# A nanobody against a DnaB-like N-terminal domain

The binder covers a mostly helical surface of the DNA helicase DnaB-like N-terminal domain-containing protein from a Gammaproteobacteria bacterium. This surface joins the C-terminal helix, where hydrophobic and charged side chains mix, to a short polar stretch earlier in the chain. All structures and outcomes here are computed, and none rests on a binding measurement.

Target sequence: MPNSNVEAEQAVLGSLLLSREKYPEVDAVLSSSDFESEVHKEIYECIKSIADKGKPIDHITVSKQLDRNNALQRVGGLDYLKELQEIPVSALAADSYANLVKDQSLTEILEEFYSN

Starting nanobody (VHH): QVQLQESGGGLVQAGGSLRLSCAASGQSFSDDREGWFRQAPGKEREFVALIIKDGRRTYYADSVQGRFTISRDNAETTVYLQMNSLKPEDTAVYYCAALVRDEDQKPPVIQYWGQGTQVTVSS

Predicted structure:
Amino acid sequence: MPNSNVEAEQAVLGSLLLSREKYPEVDAVLSSSDFESEVHKEIYECIKSIADKGKPIDHITVSKQLDRNNALQRVGGLDYLKELQEIPVSALAADSYANLVKDQSLTEILEEFYSN
Amino acid sequence: QVQLQESGGGLVQAGGSLRLSCAASGQSFSDDREGWFRQAPGKEREFVALIIKDGRRTYYADSVQGRFTISRDNAETTVYLQMNSLKPEDTAVYYCAALVRDEDQKPPVIQYWGQGTQVTVSS
Repeated sequence: MPNSNVEAEQAVLGSLLLSREKYPEVDAVLSSSDFESEVHKEIYECIKSIADKGKPIDHITVSKQLDRNNALQRVGGLDYLKELQEIPVSALAADSYANLVKDQSLTEILEEFYSN
Repeated sequence: QVQLQESGGGLVQAGGSLRLSCAASGQSFSDDREGWFRQAPGKEREFVALIIKDGRRTYYADSVQGRFTISRDNAETTVYLQMNSLKPEDTAVYYCAALVRDEDQKPPVIQYWGQGTQVTVSS
């Protein structure tokens, strides 16, 4: 299981790349603003765009869309997308990973309200 | 500068409903996080509900989940808190708050708070 903010985000994205059918569960819990990493925000928005068009979600379709947006190299290329797929133990846990990202995001937002 | 003004508080019987409003003046909410907090006598201010503009995502404290709903109007100048199935434990001063991004400031995120509105739930 991931044990840092970035690792939970990677596990979410990897789960979506492995299993498109998990996208509705993740979308019900997260938005791109919940990701701390700007790279991960871009990848998630790309996944959302593909999903909204009813297209398959995998490292190939996502890489082509990122390339069309001139963002592929910025996010780490096809190699990073493949790496993301290796992080989750199972795509079946996508909702658990998404809840971790959401809890981290809420915690950060609340800290902003409590700071001076 | 942003000024936040709460309204809609008052006295209500347990089981009843109230709708709180938070109106912003000075500038519109953009790329902001808005929410409600409350403070009962002798207790620390606690989180109640939060809404994020860009995803229309909402968050709720466990104690209000399923009973309260946060929303915005179409002009994004007013945030609402619909409070249903009210309990005496919900009695508190309710504060509207916002985090407003201003890249020319340090820190670039500034918090604003309203003056509060009293909600009293009688048994």

Numbering is sequential along each chain and follows no antibody scheme. Every change is in the binder, and each mutant is built from and compared with the incumbent, the best design so far.

## CDR3 and the target's C-terminal end

Mutant 1 carries p.Leu99Phe in CDR3, where the leucine rests against target Glu112 and Phe113. Predicted affinity decreases. The mutant cannot be placed reliably on the target, possibly because a rigid ring fits poorly in the space that leucine fills.

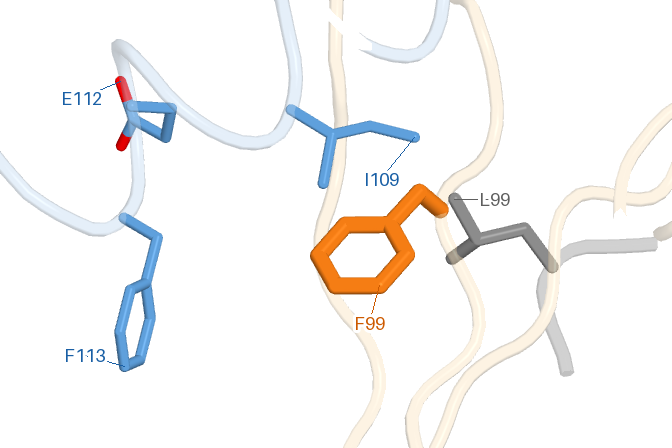
The p.Leu99Phe change near target Ile109, Glu112 and Phe113, with the old side chain gray, the new one orange and target residues blue. Throughout, dashed lines are the polar contacts of just the one model drawn; only those that persist from model to model count as bonds in the text.

Mutant 2 replaces the same leucine, beside target Glu112 and Phe113, through p.Leu99Asn. This is predicted to impair binding, and again no dependable pose emerges. Asparagine is similar in size but polar, so the two mutants suggest that both shape and hydrophobicity matter here.

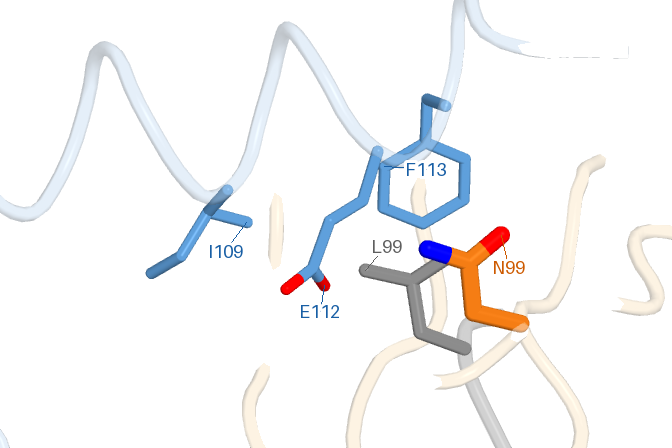
The p.Leu99Asn change with target Ile109, Glu112 and Phe113.

In mutant 3, p.Gln111Val replaces a CDR3 glutamine that touches target Phe113 and hydrogen-bonds to the backbone of target Glu112 and Ser115. Predicted affinity increases, and the mutant becomes the incumbent. Val111 gives up those bonds and lies against target Phe113 and Asn116. Elsewhere, backbone hydrogen bonds form from binder Phe47 to target Tyr114 and from binder Thr58 to target Lys102. A compact nonpolar group beside Phe113 may let the whole binder sit more snugly.

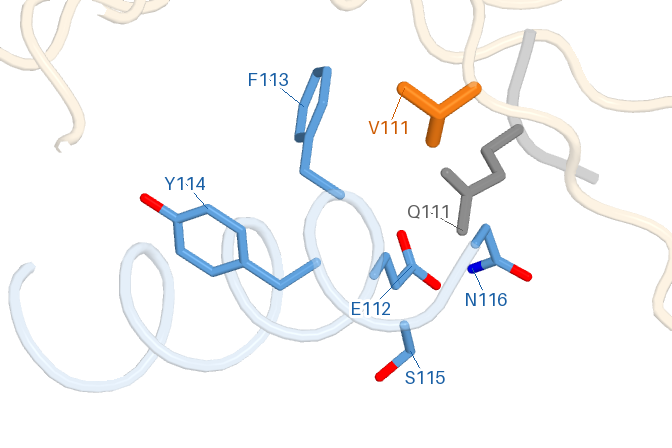
The p.Gln111Val change with target Glu112, Phe113, Tyr114, Ser115 and Asn116.

## CDR2 and CDR3 along the helix

Mutant 4 combines p.Ile52Trp and p.Tyr59Trp in CDR2. Ile52 only grazes target Ile109, whereas Tyr59 hydrogen-bonds to target Asp34 and lies across Lys102, Leu106 and Ile109. Predicted affinity decreases sharply, and the binder's position becomes uncertain. The added bulk may crowd the helix, although neither tryptophan can be singled out.

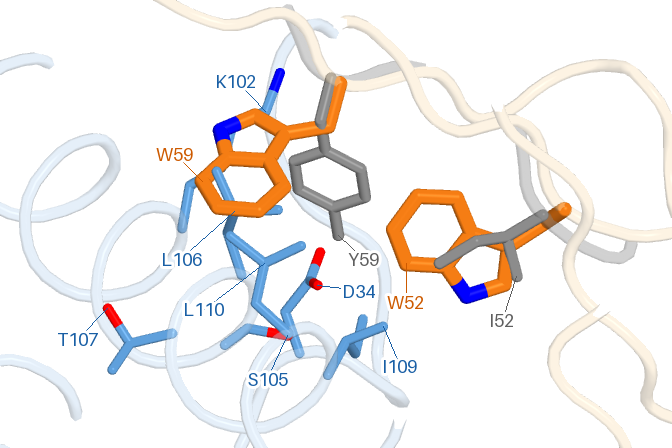
The p.Ile52Trp and p.Tyr59Trp changes, superposed on the earlier pose, with target Asp34, Lys102, Leu106 and Ile109.

Mutant 5 makes p.Tyr59Gln alone, replacing the tyrosine that bridges target Asp34 and the helix. The change is predicted to impair binding severely, with no reliable placement. Glutamine can still form hydrogen bonds, so the likelier deficit is the flat ring that covers target Lys102, Leu106 and Ile109.

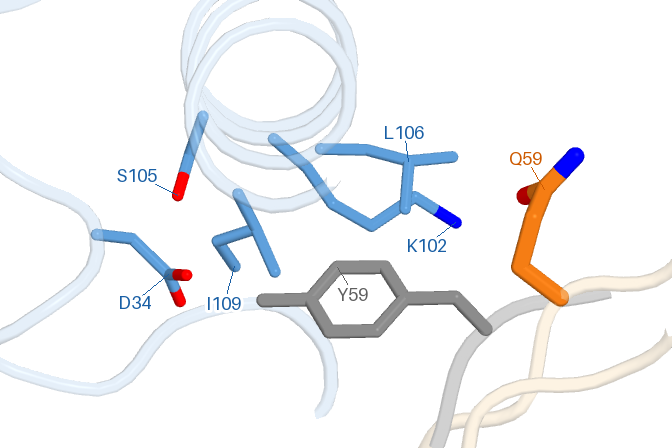
The p.Tyr59Gln change with target Asp34, Lys102, Leu106 and Ile109.

Mutant 6 pairs p.Ala97Met with p.Arg101Thr in CDR3. The alanine sits against target Phe113, and the arginine makes marginal contact with target Glu112. A large decrease in predicted affinity follows, and the pose is unresolved. Methionine may overfill the space beside Phe113, but the loss of a positive charge near Glu112 could also contribute.

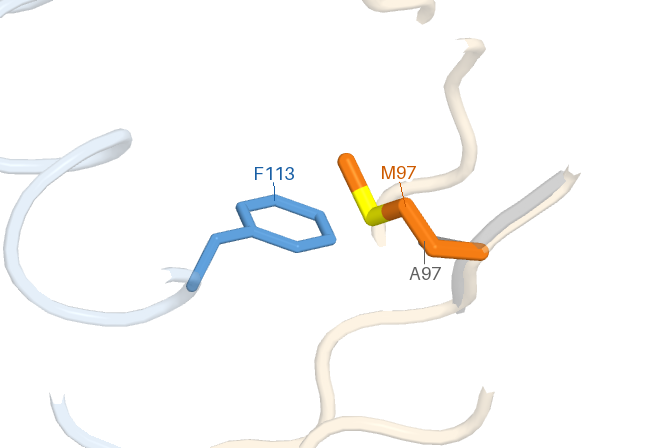
The p.Ala97Met change, superposed on the earlier pose, with target Phe113.

Mutant 7 introduces p.Thr58Tyr and p.Tyr59Phe in CDR2. Thr58 bonds to target Lys102 through its backbone, while Tyr59 reaches Asp34 and covers the helix. Predicted affinity is essentially unchanged, and the incumbent stays. Tyr58 keeps the backbone bond, and Phe59 retains target Lys102, Leu106 and Ile109 but loses the bond to Asp34. Set beside the glutamine mutant, this suggests that the ring matters more than its hydroxyl, unless Tyr58 compensates.

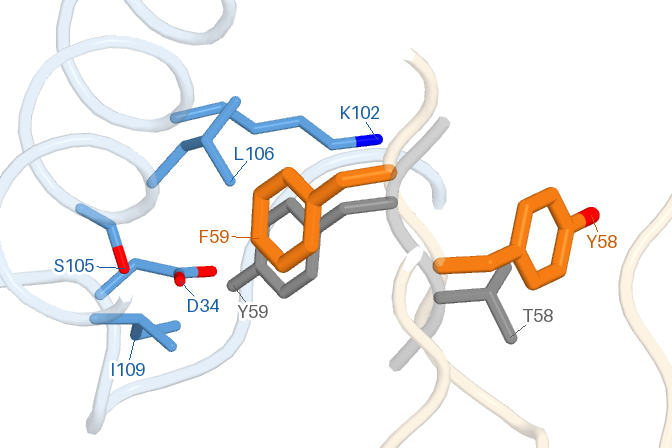
The p.Thr58Tyr and p.Tyr59Phe changes with target Asp34, Lys102, Leu106 and Ile109.

Mutant 8 has p.Ile52His, at the CDR2 residue that brushes target Ile109, and p.Ala97Pro, at the CDR3 residue against target Phe113. Together they are predicted to impair binding strongly, leaving no trustworthy pose. Proline removes a backbone hydrogen-bond donor and could distort the base of CDR3, though the histidine's share is unknown.

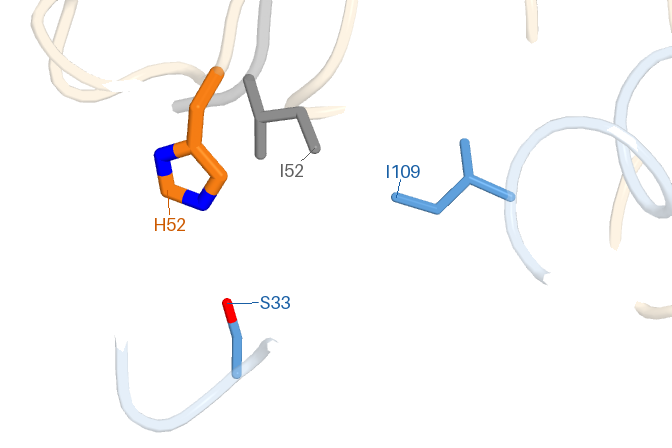
The p.Ile52His change, superposed on the earlier pose, with target Ser33 and Ile109.

In mutant 9, p.Arg101Tyr replaces the CDR3 arginine at the fringe of target Glu112. Predicted affinity decreases. Tyr101 finds no lasting partner, and the backbone bond from binder Thr58 to target Lys102 disappears. Arginine may offer a useful attraction to the glutamate even with little direct contact, which neither tyrosine nor the earlier threonine can supply.

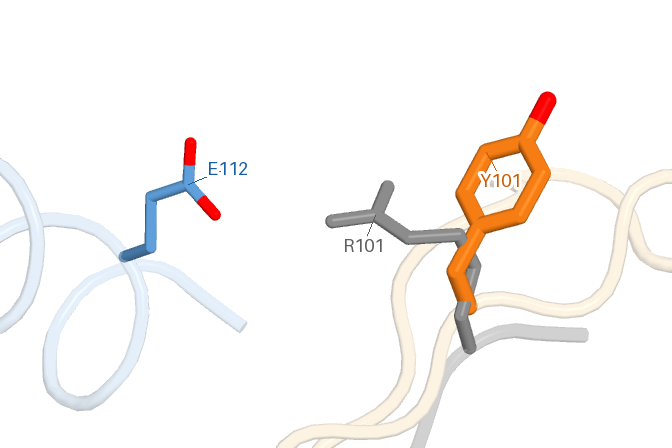
The p.Arg101Tyr change with target Glu112.

Mutant 10 joins p.Tyr59Thr in CDR2 to p.Val111Ile in CDR3. Tyr59 engages target Asp34, Lys102, Leu106 and Ile109, and Val111 touches target Phe113 and Asn116. The pair is predicted to impair binding greatly, and the complex is not modelled with confidence. Loss of the ring at position 59 would be consistent with the glutamine mutant, but the effect of isoleucine cannot be separated.

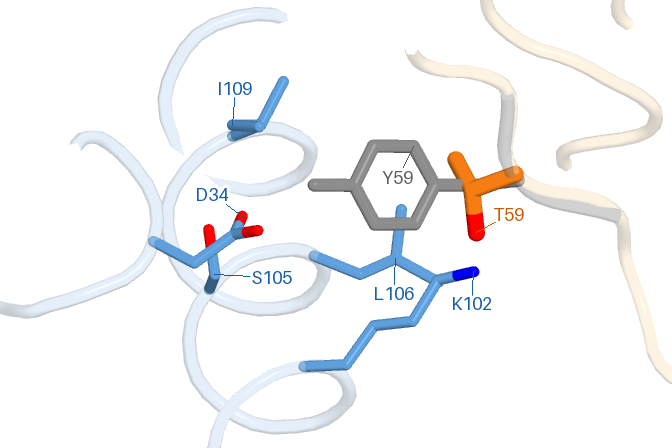
The p.Tyr59Thr change, superposed on the earlier pose, with target Asp34, Lys102, Leu106 and Ile109.

## The loops and the rim around target Ser31

Mutant 11 carries p.Arg56Gly, at a CDR2 position with no persistent target contact. Predicted affinity stays about level, so the incumbent is retained. Gly56 also makes no steady contact, and the backbone bond from binder Phe47 to target Tyr114 is lost. Neither that bond nor the arginine appears essential.

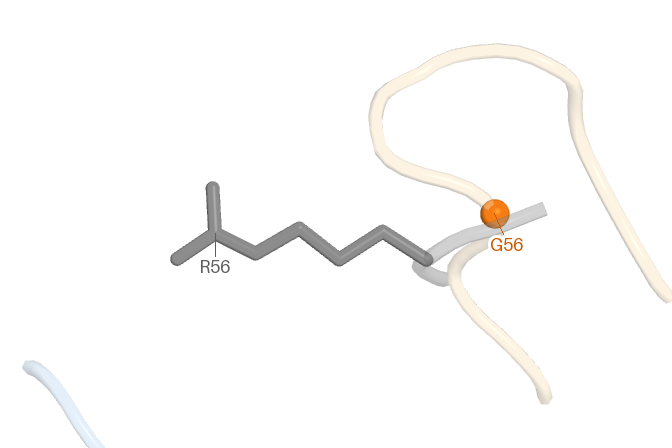
The p.Arg56Gly change, with the earlier binder superposed on the new pose and no target residue close enough to draw.

Mutant 12 combines p.Arg33Tyr in CDR1 with p.Arg57Ser in CDR2. In the incumbent, Arg33 touches target Ile109 and forms a salt bridge with Glu112, while Arg57 rests on target Ser31 and hydrogen-bonds to it. The pair is predicted to improve binding, and both changes are carried forward. Tyr33 gives up the salt bridge but meets both Ile109 and Phe113, and Ser57 keeps a hydrogen bond to Ser31. Better coverage of the hydrophobic patch, a smaller residue at the rim, or both could account for the gain.

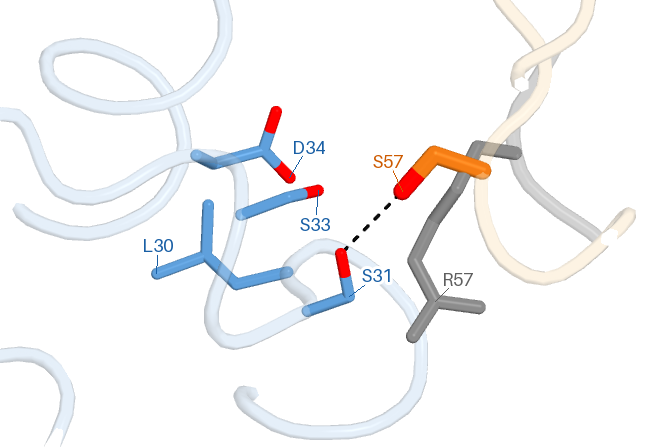
The p.Arg57Ser change with target Leu30, Ser31, Ser33 and Asp34.

In mutant 13, p.Lys53Gly removes a CDR2 side chain that has no stable contact with the target. Predicted affinity decreases markedly. Gly53 makes no stable contact either, so the interface does not explain the result. Glycine may loosen the loop at this position.

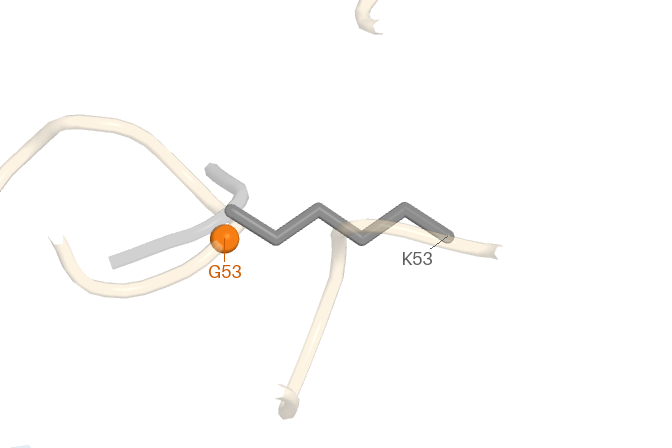
The p.Lys53Gly change, with no target residue close enough to draw.

Mutant 14 brings together p.Phe29Ser in CDR1 and p.Ile52Asp in CDR2. Phe29 has no consistent partner on the target, and Ile52 now just reaches target Ser33. Predicted affinity increases, making this the new incumbent. Neither new residue holds a steady contact, which leaves the gain unexplained and credited only to the pair. Smaller polar side chains might help the loops adopt a suitable shape.

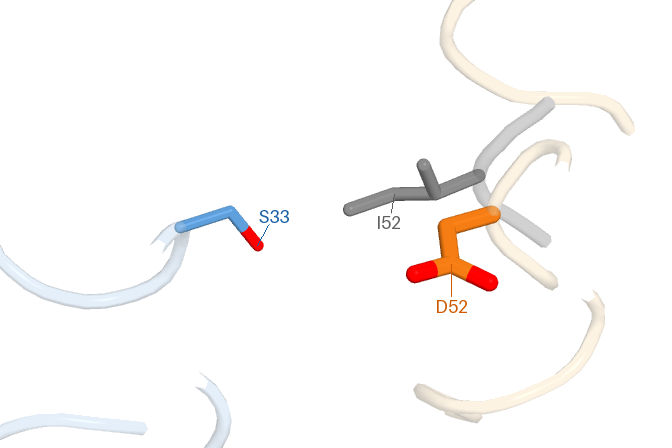
The p.Ile52Asp change with target Ser33.

Mutant 15 restores the CDR2 arginine with p.Ser57Arg and adds p.Leu99Met in CDR3. Ser57 hydrogen-bonds to target Ser31, and Leu99 lies against target Glu112 and Phe113. The combination is predicted to impair binding. Arg57 nevertheless forms a salt bridge with target Asp27, bonds to the backbone of Asp27 and Leu30, and touches Leu30 and Ser31, while Met99 keeps leucine's partners. The contacts do not account for the decrease. Ordering a long, exposed arginine may be costly, or methionine may fit less well than branched leucine.

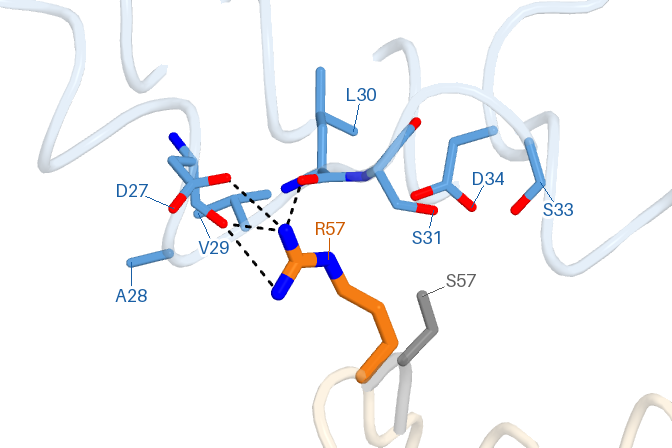
The p.Ser57Arg change with target Asp27, Leu30, Ser31 and Asp34.

Mutant 16 makes p.Gly55Asp in CDR2 and p.Asp104Arg in CDR3, where neither original residue steadily touches the target. Predicted affinity decreases steeply, and no credible pose is found. Gly55 may permit a turn that other residues strain, or the charge reversal may disturb CDR3; the two possibilities cannot be told apart.

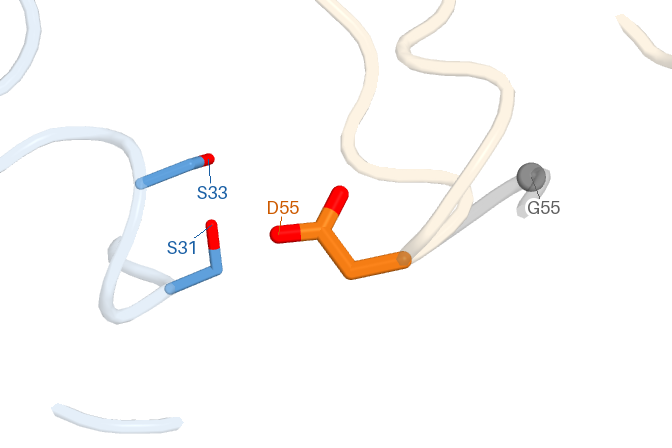
The p.Gly55Asp change, superposed on the earlier pose, with target Ser31 and Ser33.

## The interface as a whole

The best design is mutant 14, which carries p.Phe29Ser, p.Arg33Tyr, p.Ile52Asp, p.Arg57Ser and p.Gln111Val. Its predicted affinity is far higher than that of the starting nanobody, although its interface is modelled with only moderate confidence.

Final sequence: QVQLQESGGGLVQAGGSLRLSCAASGQSSSDDYEGWFRQAPGKEREFVALIDKDGRSTYYADSVQGRFTISRDNAETTVYLQMNSLKPEDTAVYYCAALVRDEDQKPPVIVYWGQGTQVTVSS

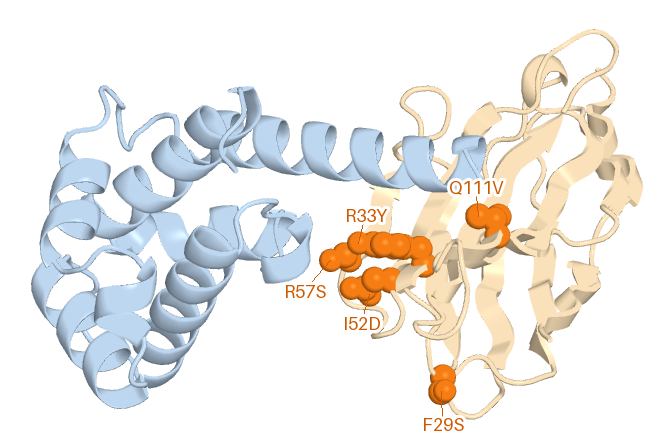
The whole final complex, with the target pale blue, the binder pale orange and side chains that differ from the start as orange spheres.

The predictions favor a close nonpolar fit around target Phe113, supplied by binder Tyr33, Phe37, Leu50, Ala97, Leu99 and Val111. Leucine is preferred at position 99 and valine over glutamine at 111, while the case for a small residue at 97 rests on paired changes. Framework Phe37 and Phe47, which are never varied, together cover target Leu106, Leu110 and Tyr114. Further along the helix, the predictions favor a tyrosine or phenylalanine ring at binder position 59, over target Lys102, Leu106 and Ile109.

Polar contacts line the edges. Binder Ser57 bonds to target Ser31, the backbone of binder Thr58 to target Lys102, and binder Tyr59 to target Asp34. Binder Arg101 forms a salt bridge with target Glu112 in the final model, supporting a positive charge there.

The predictions disfavor losing the ring at binder position 59, placing phenylalanine or asparagine at 99, and putting tyrosine at 101 or glycine at 53. Tryptophans at 52 and 59 together, and the pairs that alter Ala97 or Gly55, are also best avoided. Extra polar contacts do not guarantee higher predicted affinity on this surface, and loop residues that make no steady contact with it can still matter.